The target is a Coenzyme Q-binding protein COQ10 START domain-containing protein from Mycobacteriales: MAINESLEFDIDAPLTLVLDTLADVDALPDWSSAHSNVKVVERDANGRPSVVDASVGLLMFSDNLTFDYVFTDVSCKWDTRNEGTAVRSQGGIYELSPKGDDATHVKVTMYLDPKVKAPGFVVKKGIKLAMDIIKNGLTKEVMKRKAAA

The starting design is a 72-residue minibinder: QFSFLIRLVLAIIAKIIDEGDEEAMEELIREFEDYLRENGNDPDADPELIAEVREVVRIAKRERDIAFGRHQ

Here is the predicted structure of the unmutated complex.
Amino acid sequence: MAINESLEFDIDAPLTLVLDTLADVDALPDWSSAHSNVKVVERDANGRPSVVDASVGLLMFSDNLTFDYVFTDVSCKWDTRNEGTAVRSQGGIYELSPKGDDATHVKVTMYLDPKVKAPGFVVKKGIKLAMDIIKNGLTKEVMKRKAAA
Amino acid sequence: QFSFLIRLVLAIIAKIIDEGDEEAMEELIREFEDYLRENGNDPDADPELIAEVREVVRIAKRERDIAFGRHQ
């Protein structure tokens, strides 16, 4: 059974910078410890990733998955194409809205349907852990890119 | 070699300890103990899962005592 969680936060950067950071999936392992071995397999007509291979996991667990990515001007959605060893499906969506010219409101929603048996409250805590890693990592990476601009 | 459940719980415990959140650790232990109370004698429950949850409780209590017990 899939478990779903949401988190909202603000980043003090323009929406386009946040979206471009999300679209640079090759850099994902630099700011998300849950991701490694990331490879863009296909790109859409705008040059943004549409198919991505990645290893995902926390601590001593990892699963190798292919993700379908869909970008709009204000969102980034990803969903697994196939099952892994431990994951039946995983995905989410970033929904971005401007807070003036120099800040962005981010809503991230993530789901996980594990193949292996685990109590639902544990899976929920695991998703929340992953979302906290993402919030902190994405914010730091966006602010790093803003400073370098 | 750790199962998926044990690996996930270890990640959760590590975050709780890193944040110094003893109340979150007690809540985690309590949630697992409640799970065992509700499911541990259920003849339809998966005995391997129940055994893993018992091991997780033992691990969590040990880590709590190491991380938080020495500051008292």

The site is largely hydrophobic: a target helix bearing Phe121, Val122, Lys125 and Leu129, the loop from Val116 to Pro119, and a patch around Met60 and Phe61. The binder meets it mainly with its first two helices.

All structures and binding outcomes here are computed, not measured. Each design is compared with the baseline, the best design so far.

## Design 1

Does it help or hurt binding to put phenylalanine in place of the binder's Leu8, isoleucine in place of Leu10, glutamine in place of Glu31 and glutamine in place of Leu49?

It is predicted to hurt badly, and no reliable complex emerges. In the baseline, Leu8 rests on the target's Val122, and Glu31 forms a salt bridge with target Lys125. Crowding the first contact or neutralizing the second could be responsible.

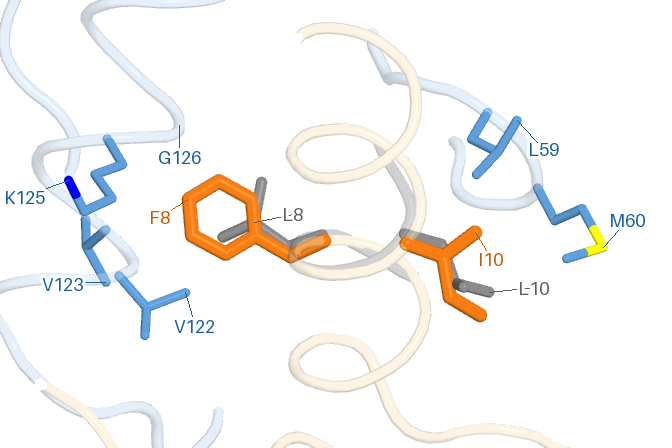
Phenylalanine at 8 and isoleucine at 10, overlaid on the baseline pose near target Leu59, Met60 and Val122, with old side chains gray, new ones orange and target residues blue. Only one of the repeated predictions is pictured each time, with dashes for its possible hydrogen bonds; the description keeps to bonds found in a majority of the models.

## Design 2

Suppose the binder has aspartate in place of Glu31 and alanine in place of Leu49. Is it a poorer binder?

Yes, a poorer one, by prediction. Asp31 still touches the target's Phe121 but lacks the salt bridge to Lys125. The small Ala49 loses target Lys117, and the binder's Asp46 loses its salt bridge to that lysine too.

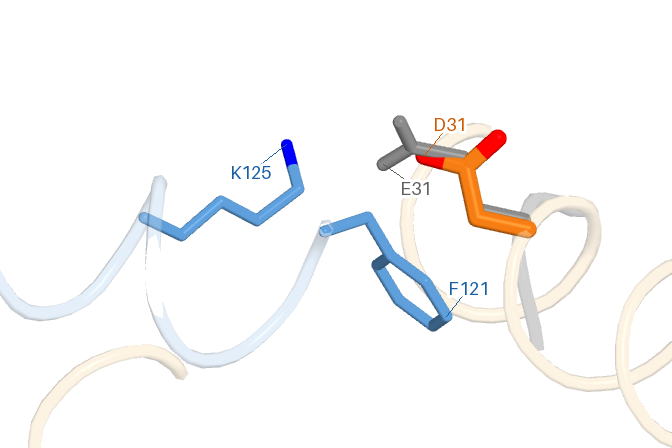
Aspartate in place of Glu31, beside target Phe121 and Lys125.

## Design 3

Is it a gain or a loss to give the binder methionine in place of Phe4, glutamine in place of Leu10, arginine in place of Lys15 and alanine in place of Asp46?

Seemingly a large loss, with no dependable pose computed. Alanine cannot keep Asp46's salt bridge to target Lys117, and Phe4's contacts around target Phe61 and Val116 may shift, but no edit can be singled out.

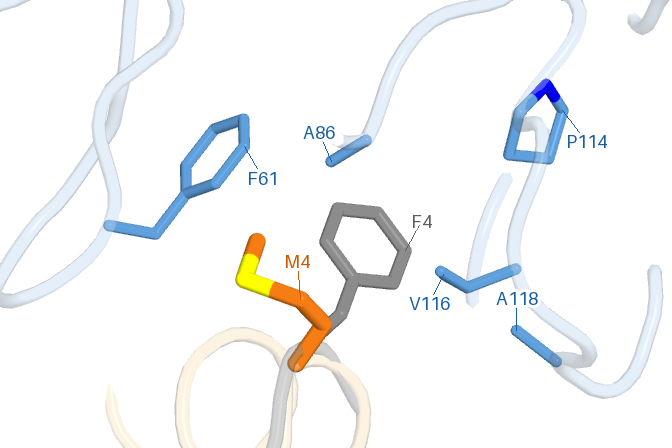
Methionine in place of Phe4, overlaid on the baseline pose near target Phe61, Ala86 and Val116.

## Design 4

Does binding benefit or suffer with valine in place of the binder's Leu8, isoleucine in place of Phe32, phenylalanine in place of Leu49 and leucine in place of Val53?

It suffers in the model. Val8 only grazes the target's Val122, and Ile32 keeps Phe121 but loses Val122. Phe49 lies against target Pro119 instead of Lys117. The smaller side chains at 8 and 32 probably cover Val122 less well.

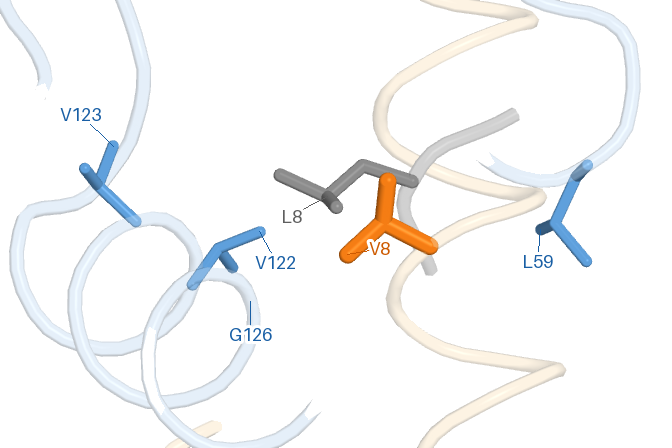
Valine in place of Leu8, near target Leu59, Val122 and Gly126.

## Design 5

Suppose the binder carries tyrosine in place of Ile16 and aspartate in place of Glu31. Does it bind more poorly?

No, it is predicted to bind better. Tyr16 brushes the target's Lys125, where isoleucine made no lasting contact, and the binder's Ile12 gains target Gly126. Asp31 holds both Phe121 and the Lys125 salt bridge this time, so aspartate need not break that pairing. Both edits enter the baseline.

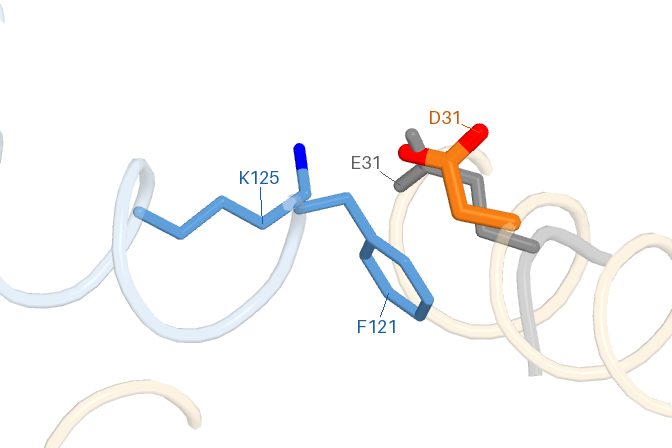
Aspartate in place of Glu31, with target Phe121 and Lys125.

## Design 6

Would you expect a gain or a loss from leucine in place of the binder's Phe2, glutamate in place of Leu8, tyrosine in place of Phe32 and proline in place of Leu49?

A large predicted loss, with no convincing pose. Leu8 and Phe32 both cover the target's Val122, a nonpolar surface unlikely to welcome a charge or a hydroxyl. Proline may also disturb the binder's third helix.

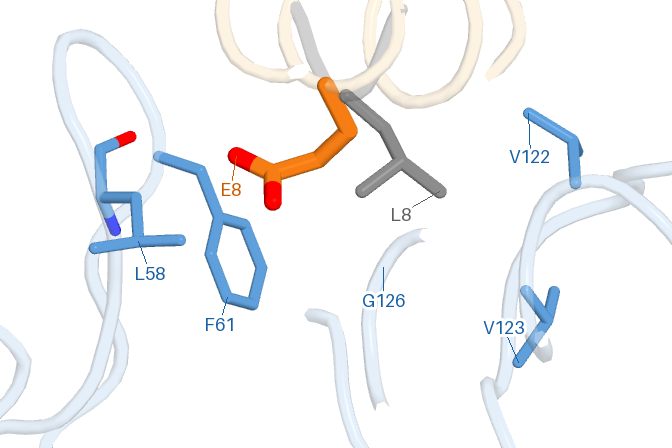
Glutamate in place of Leu8, overlaid on the baseline pose near target Phe61 and Val122.

## Design 7

Is binding helped or hurt by histidine in place of the binder's Val9 and methionine in place of Phe32?

It is predicted to be badly hurt, and the binder's placement becomes uncertain. Val9 only skims the target's Val122, while Phe32 sits against both Phe121 and Val122. Losing that ring may matter, as may fitting a larger, polar histidine nearby.

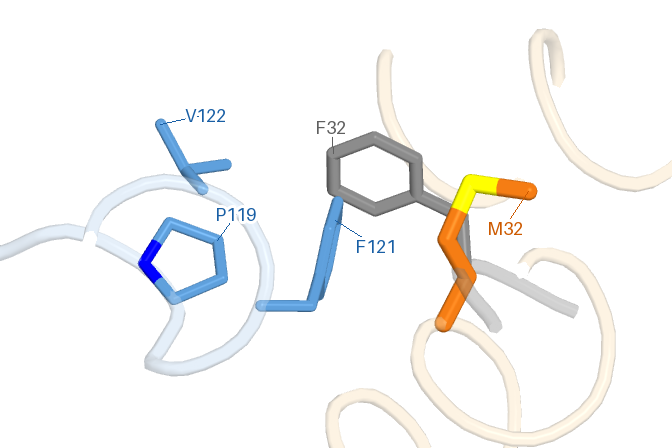
Methionine in place of Phe32, near target Pro119, Phe121 and Val122.

## Design 8

Suppose the binder has leucine in place of Gln1 and lysine in place of Phe4. Does it become a poorer binder?

Yes, a far poorer one, as modelled. Position 1 stays clear of the target either way. Phe4 nestles against the target's Phe61, Val116 and Ala118, whereas lysine only grazes Met60, Ala86 and Val116. A charge in this hydrophobic patch is the likely problem.

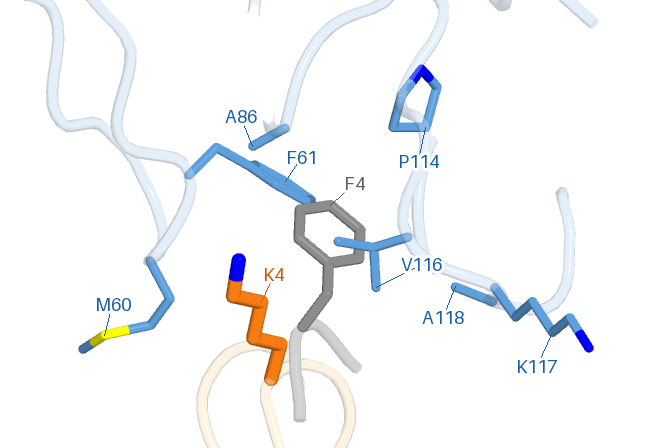
Lysine in place of Phe4, near target Met60, Phe61, Ala86 and Val116.

## Design 9

Does the binder gain or lose with tryptophan in place of Ala11 and glutamine in place of Lys15?

It gains, in the prediction. Alanine hardly reaches the target's Leu129, but tryptophan spans Leu59, Met60, Gly126, Leu129, Ala130 and Ile133. Gln15 keeps Leu129 while giving up the salt bridge to target Asp132, and the binder's Ile12 and Tyr16 also settle against Leu129. The added hydrophobic contact plausibly drives the gain. Both edits are carried forward.

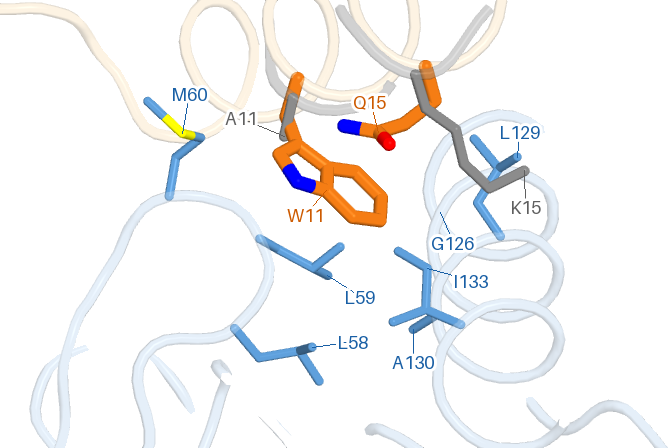
Tryptophan at 11 and glutamine at 15, near target Leu59, Met60, Leu129 and Ile133.

## Design 10

Does it hurt or help to put methionine in place of the binder's Phe4, phenylalanine in place of Leu5, arginine in place of Glu38 and aspartate in place of Asn41?

It is predicted to help. Met4 keeps the target's Phe61 and Val116 and trades Ala118 for Ala86, so methionine can be accommodated despite design 3. Phe5 extends leucine's Pro119 contact to target Ala118 and Val122, perhaps filling the space better. Arg38 and Asp41 make no steady contact. All four edits join the baseline.

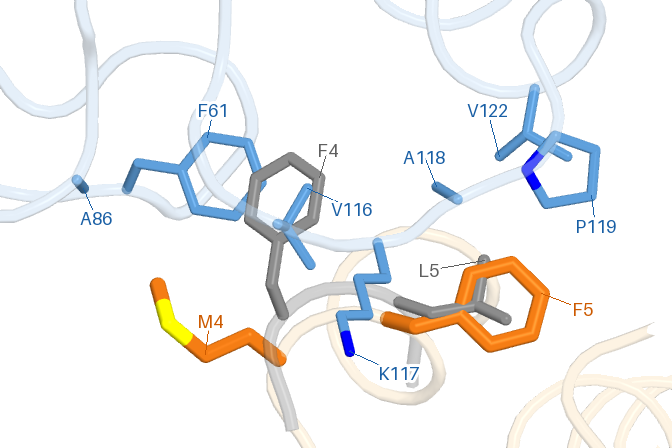
Methionine at 4 and phenylalanine at 5, near target Phe61, Val116, Pro119 and Val122.

## Design 11

Suppose the binder has aspartate in place of Leu28 and isoleucine in place of Tyr35. Is binding weaker?

Yes, much weaker by prediction, with no trustworthy pose. Leu28 lies along the target's Lys125, and Tyr35 covers Pro119 and Phe121. Aspartate could in principle pair with the lysine, but both edits remove nonpolar surface, which probably counts for more.

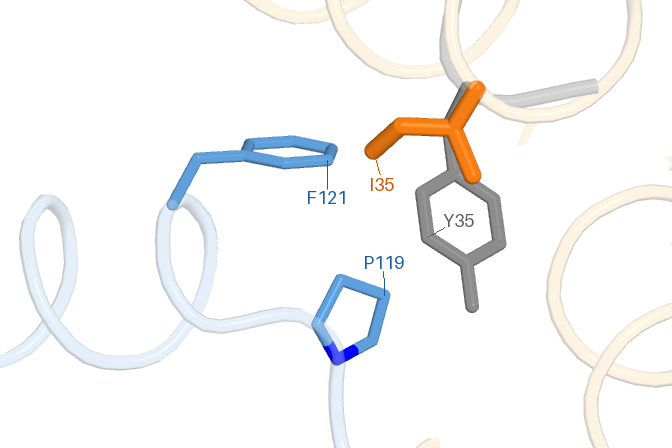
Isoleucine in place of Tyr35, overlaid on the baseline pose beside target Pro119 and Phe121.

## Design 12

Is a binder with methionine in place of Phe5, asparagine in place of Leu8, phenylalanine in place of Tyr16 and glutamine in place of Phe32 a gain or a loss?

Seemingly a heavy loss, as the model finds no settled complex. Phe5, Leu8 and Phe32 all surround the target's Val122, and polar amides at 8 and 32 likely spoil that hydrophobic cluster.

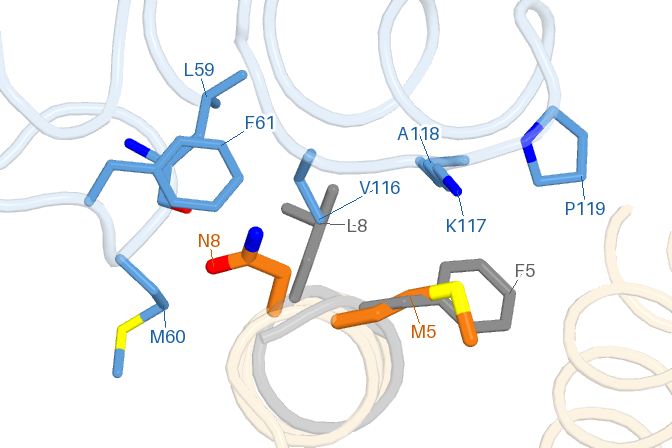
Methionine at 5 and asparagine at 8, overlaid on the baseline pose near target Leu59, Ala118 and Pro119.

## Design 13

Do tyrosine in place of the binder's Phe5 and tyrosine in place of Arg7 help or hurt?

They are predicted to hurt greatly, leaving the pose in doubt. Phe5's niche at the target's Ala118, Pro119 and Val122 may not accept a hydroxyl. Arg7 only brushes target Met60, though its replacement could also contribute.

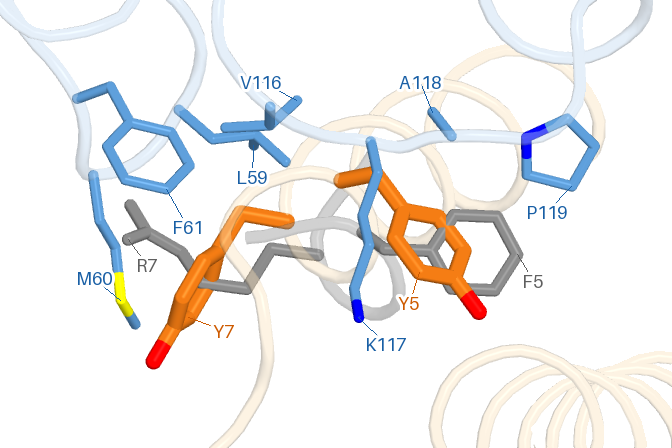
Tyrosines at 5 and 7, near target Met60, Ala118 and Pro119.

## Design 14

Suppose phenylalanine stands in place of the binder's Tyr16 and tryptophan in place of Glu19. Is the binder poorer?

Yes, it is expected to be. Phe16 keeps the target's Leu129 and adds Lys125, and Trp19 leans on Leu129 more than glutamate does. However, the binder's Ile12 loses target Val122, and Asp31 fits less closely against Lys125. The contacts do not clearly explain the result.

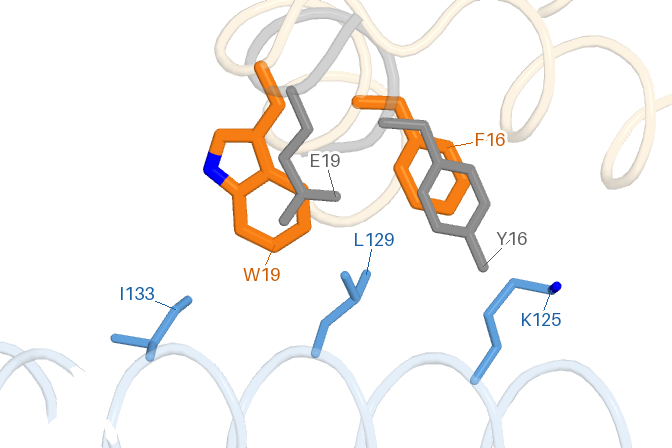
Phenylalanine at 16 and tryptophan at 19, near target Lys125, Leu129 and Ile133.

## Design 15

Would you call phenylalanine in place of the binder's Leu28, with arginine in place of Leu49, a gain or a loss?

A loss, as computed. Phe28 keeps the target's Lys125 and adds Phe121, but the binder's Asp31 loosens against Lys125, perhaps through crowding. Arg49 trades leucine's contact with target Pro119 for a hydrogen bond to the Lys117 backbone, which may be a poor exchange.

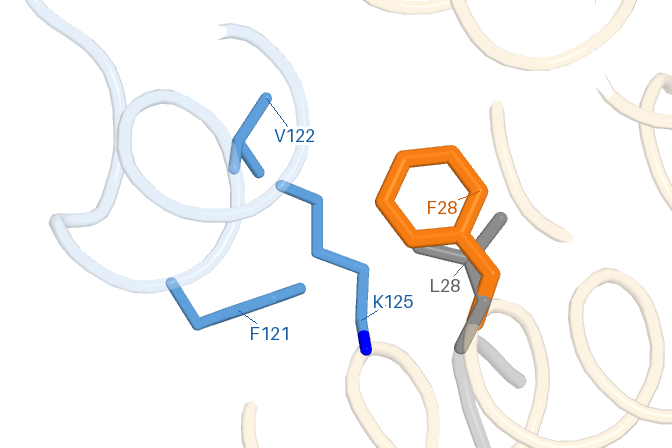
Phenylalanine in place of Leu28, near target Phe121, Val122 and Lys125.

## Design 16

Does binding benefit or suffer from phenylalanine in place of the binder's Trp11, threonine in place of Ile12, serine in place of Glu19 and methionine in place of Asp46?

It is predicted to suffer greatly, and no credible pose remains. Phenylalanine probably cannot match Trp11's reach from target Leu59 to Ile133. Threonine brings polarity to Ile12's contacts with target Val122, Gly126 and Leu129, and methionine cannot form a salt bridge to Lys117.

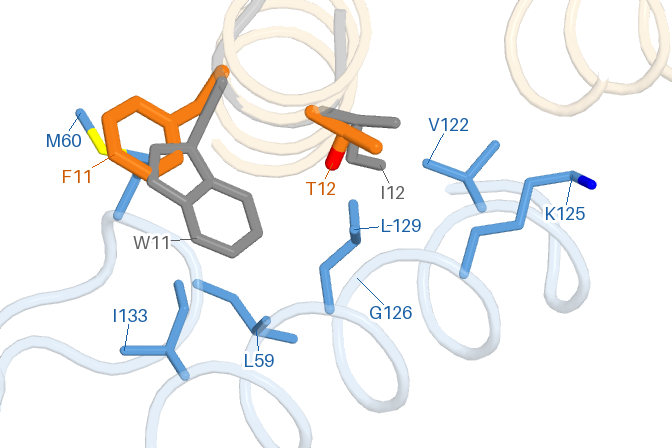
Phenylalanine at 11 and threonine at 12, overlaid on the baseline pose near target Leu59, Val122, Leu129 and Ile133.

## What the target wants

The best overall is design 10, which includes the edits of designs 5 and 9 and is predicted to bind far better than the start: QFSMFIRLVLWIIAQYIDEGDEEAMEELIRDFEDYLRRNGDDPDADPELIAEVREVVRIAKRERDIAFGRHQ

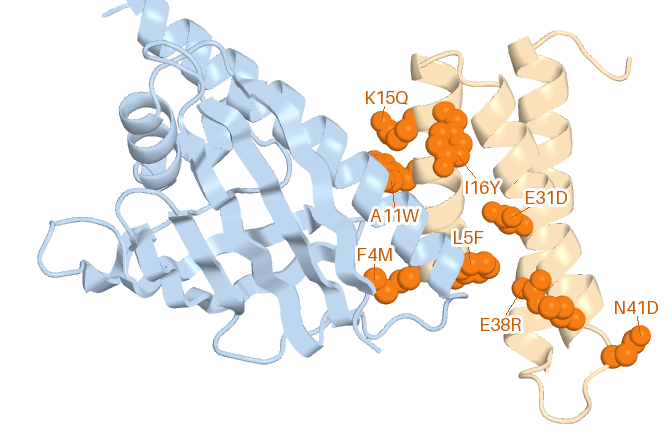
The final complex, with the target pale blue, the binder pale orange and the changed side chains as orange spheres.

The predictions favor a hydrophobic face on the binder's first helix: methionine or phenylalanine at 4 against target Phe61 and Val116, phenylalanine at 5 against Pro119, and tryptophan at 11 reaching from Leu59 to Ile133. The binder's Leu8, Ile12 and Phe32 close around target Val122, Gln15 and Tyr16 meet Leu129, and Tyr35 and Leu49 cover Pro119.

At the edges, they favor acidic side chains facing the target's lysines: binder Glu27 and Asp31 at Lys125, with Leu28 alongside, and Asp46 at Lys117.

They disfavor charged or polar side chains within the hydrophobic face, replacing Leu8 or Phe32, and extra bulk at 19 or 28. Since every design combines edits, these preferences for individual positions remain inferences.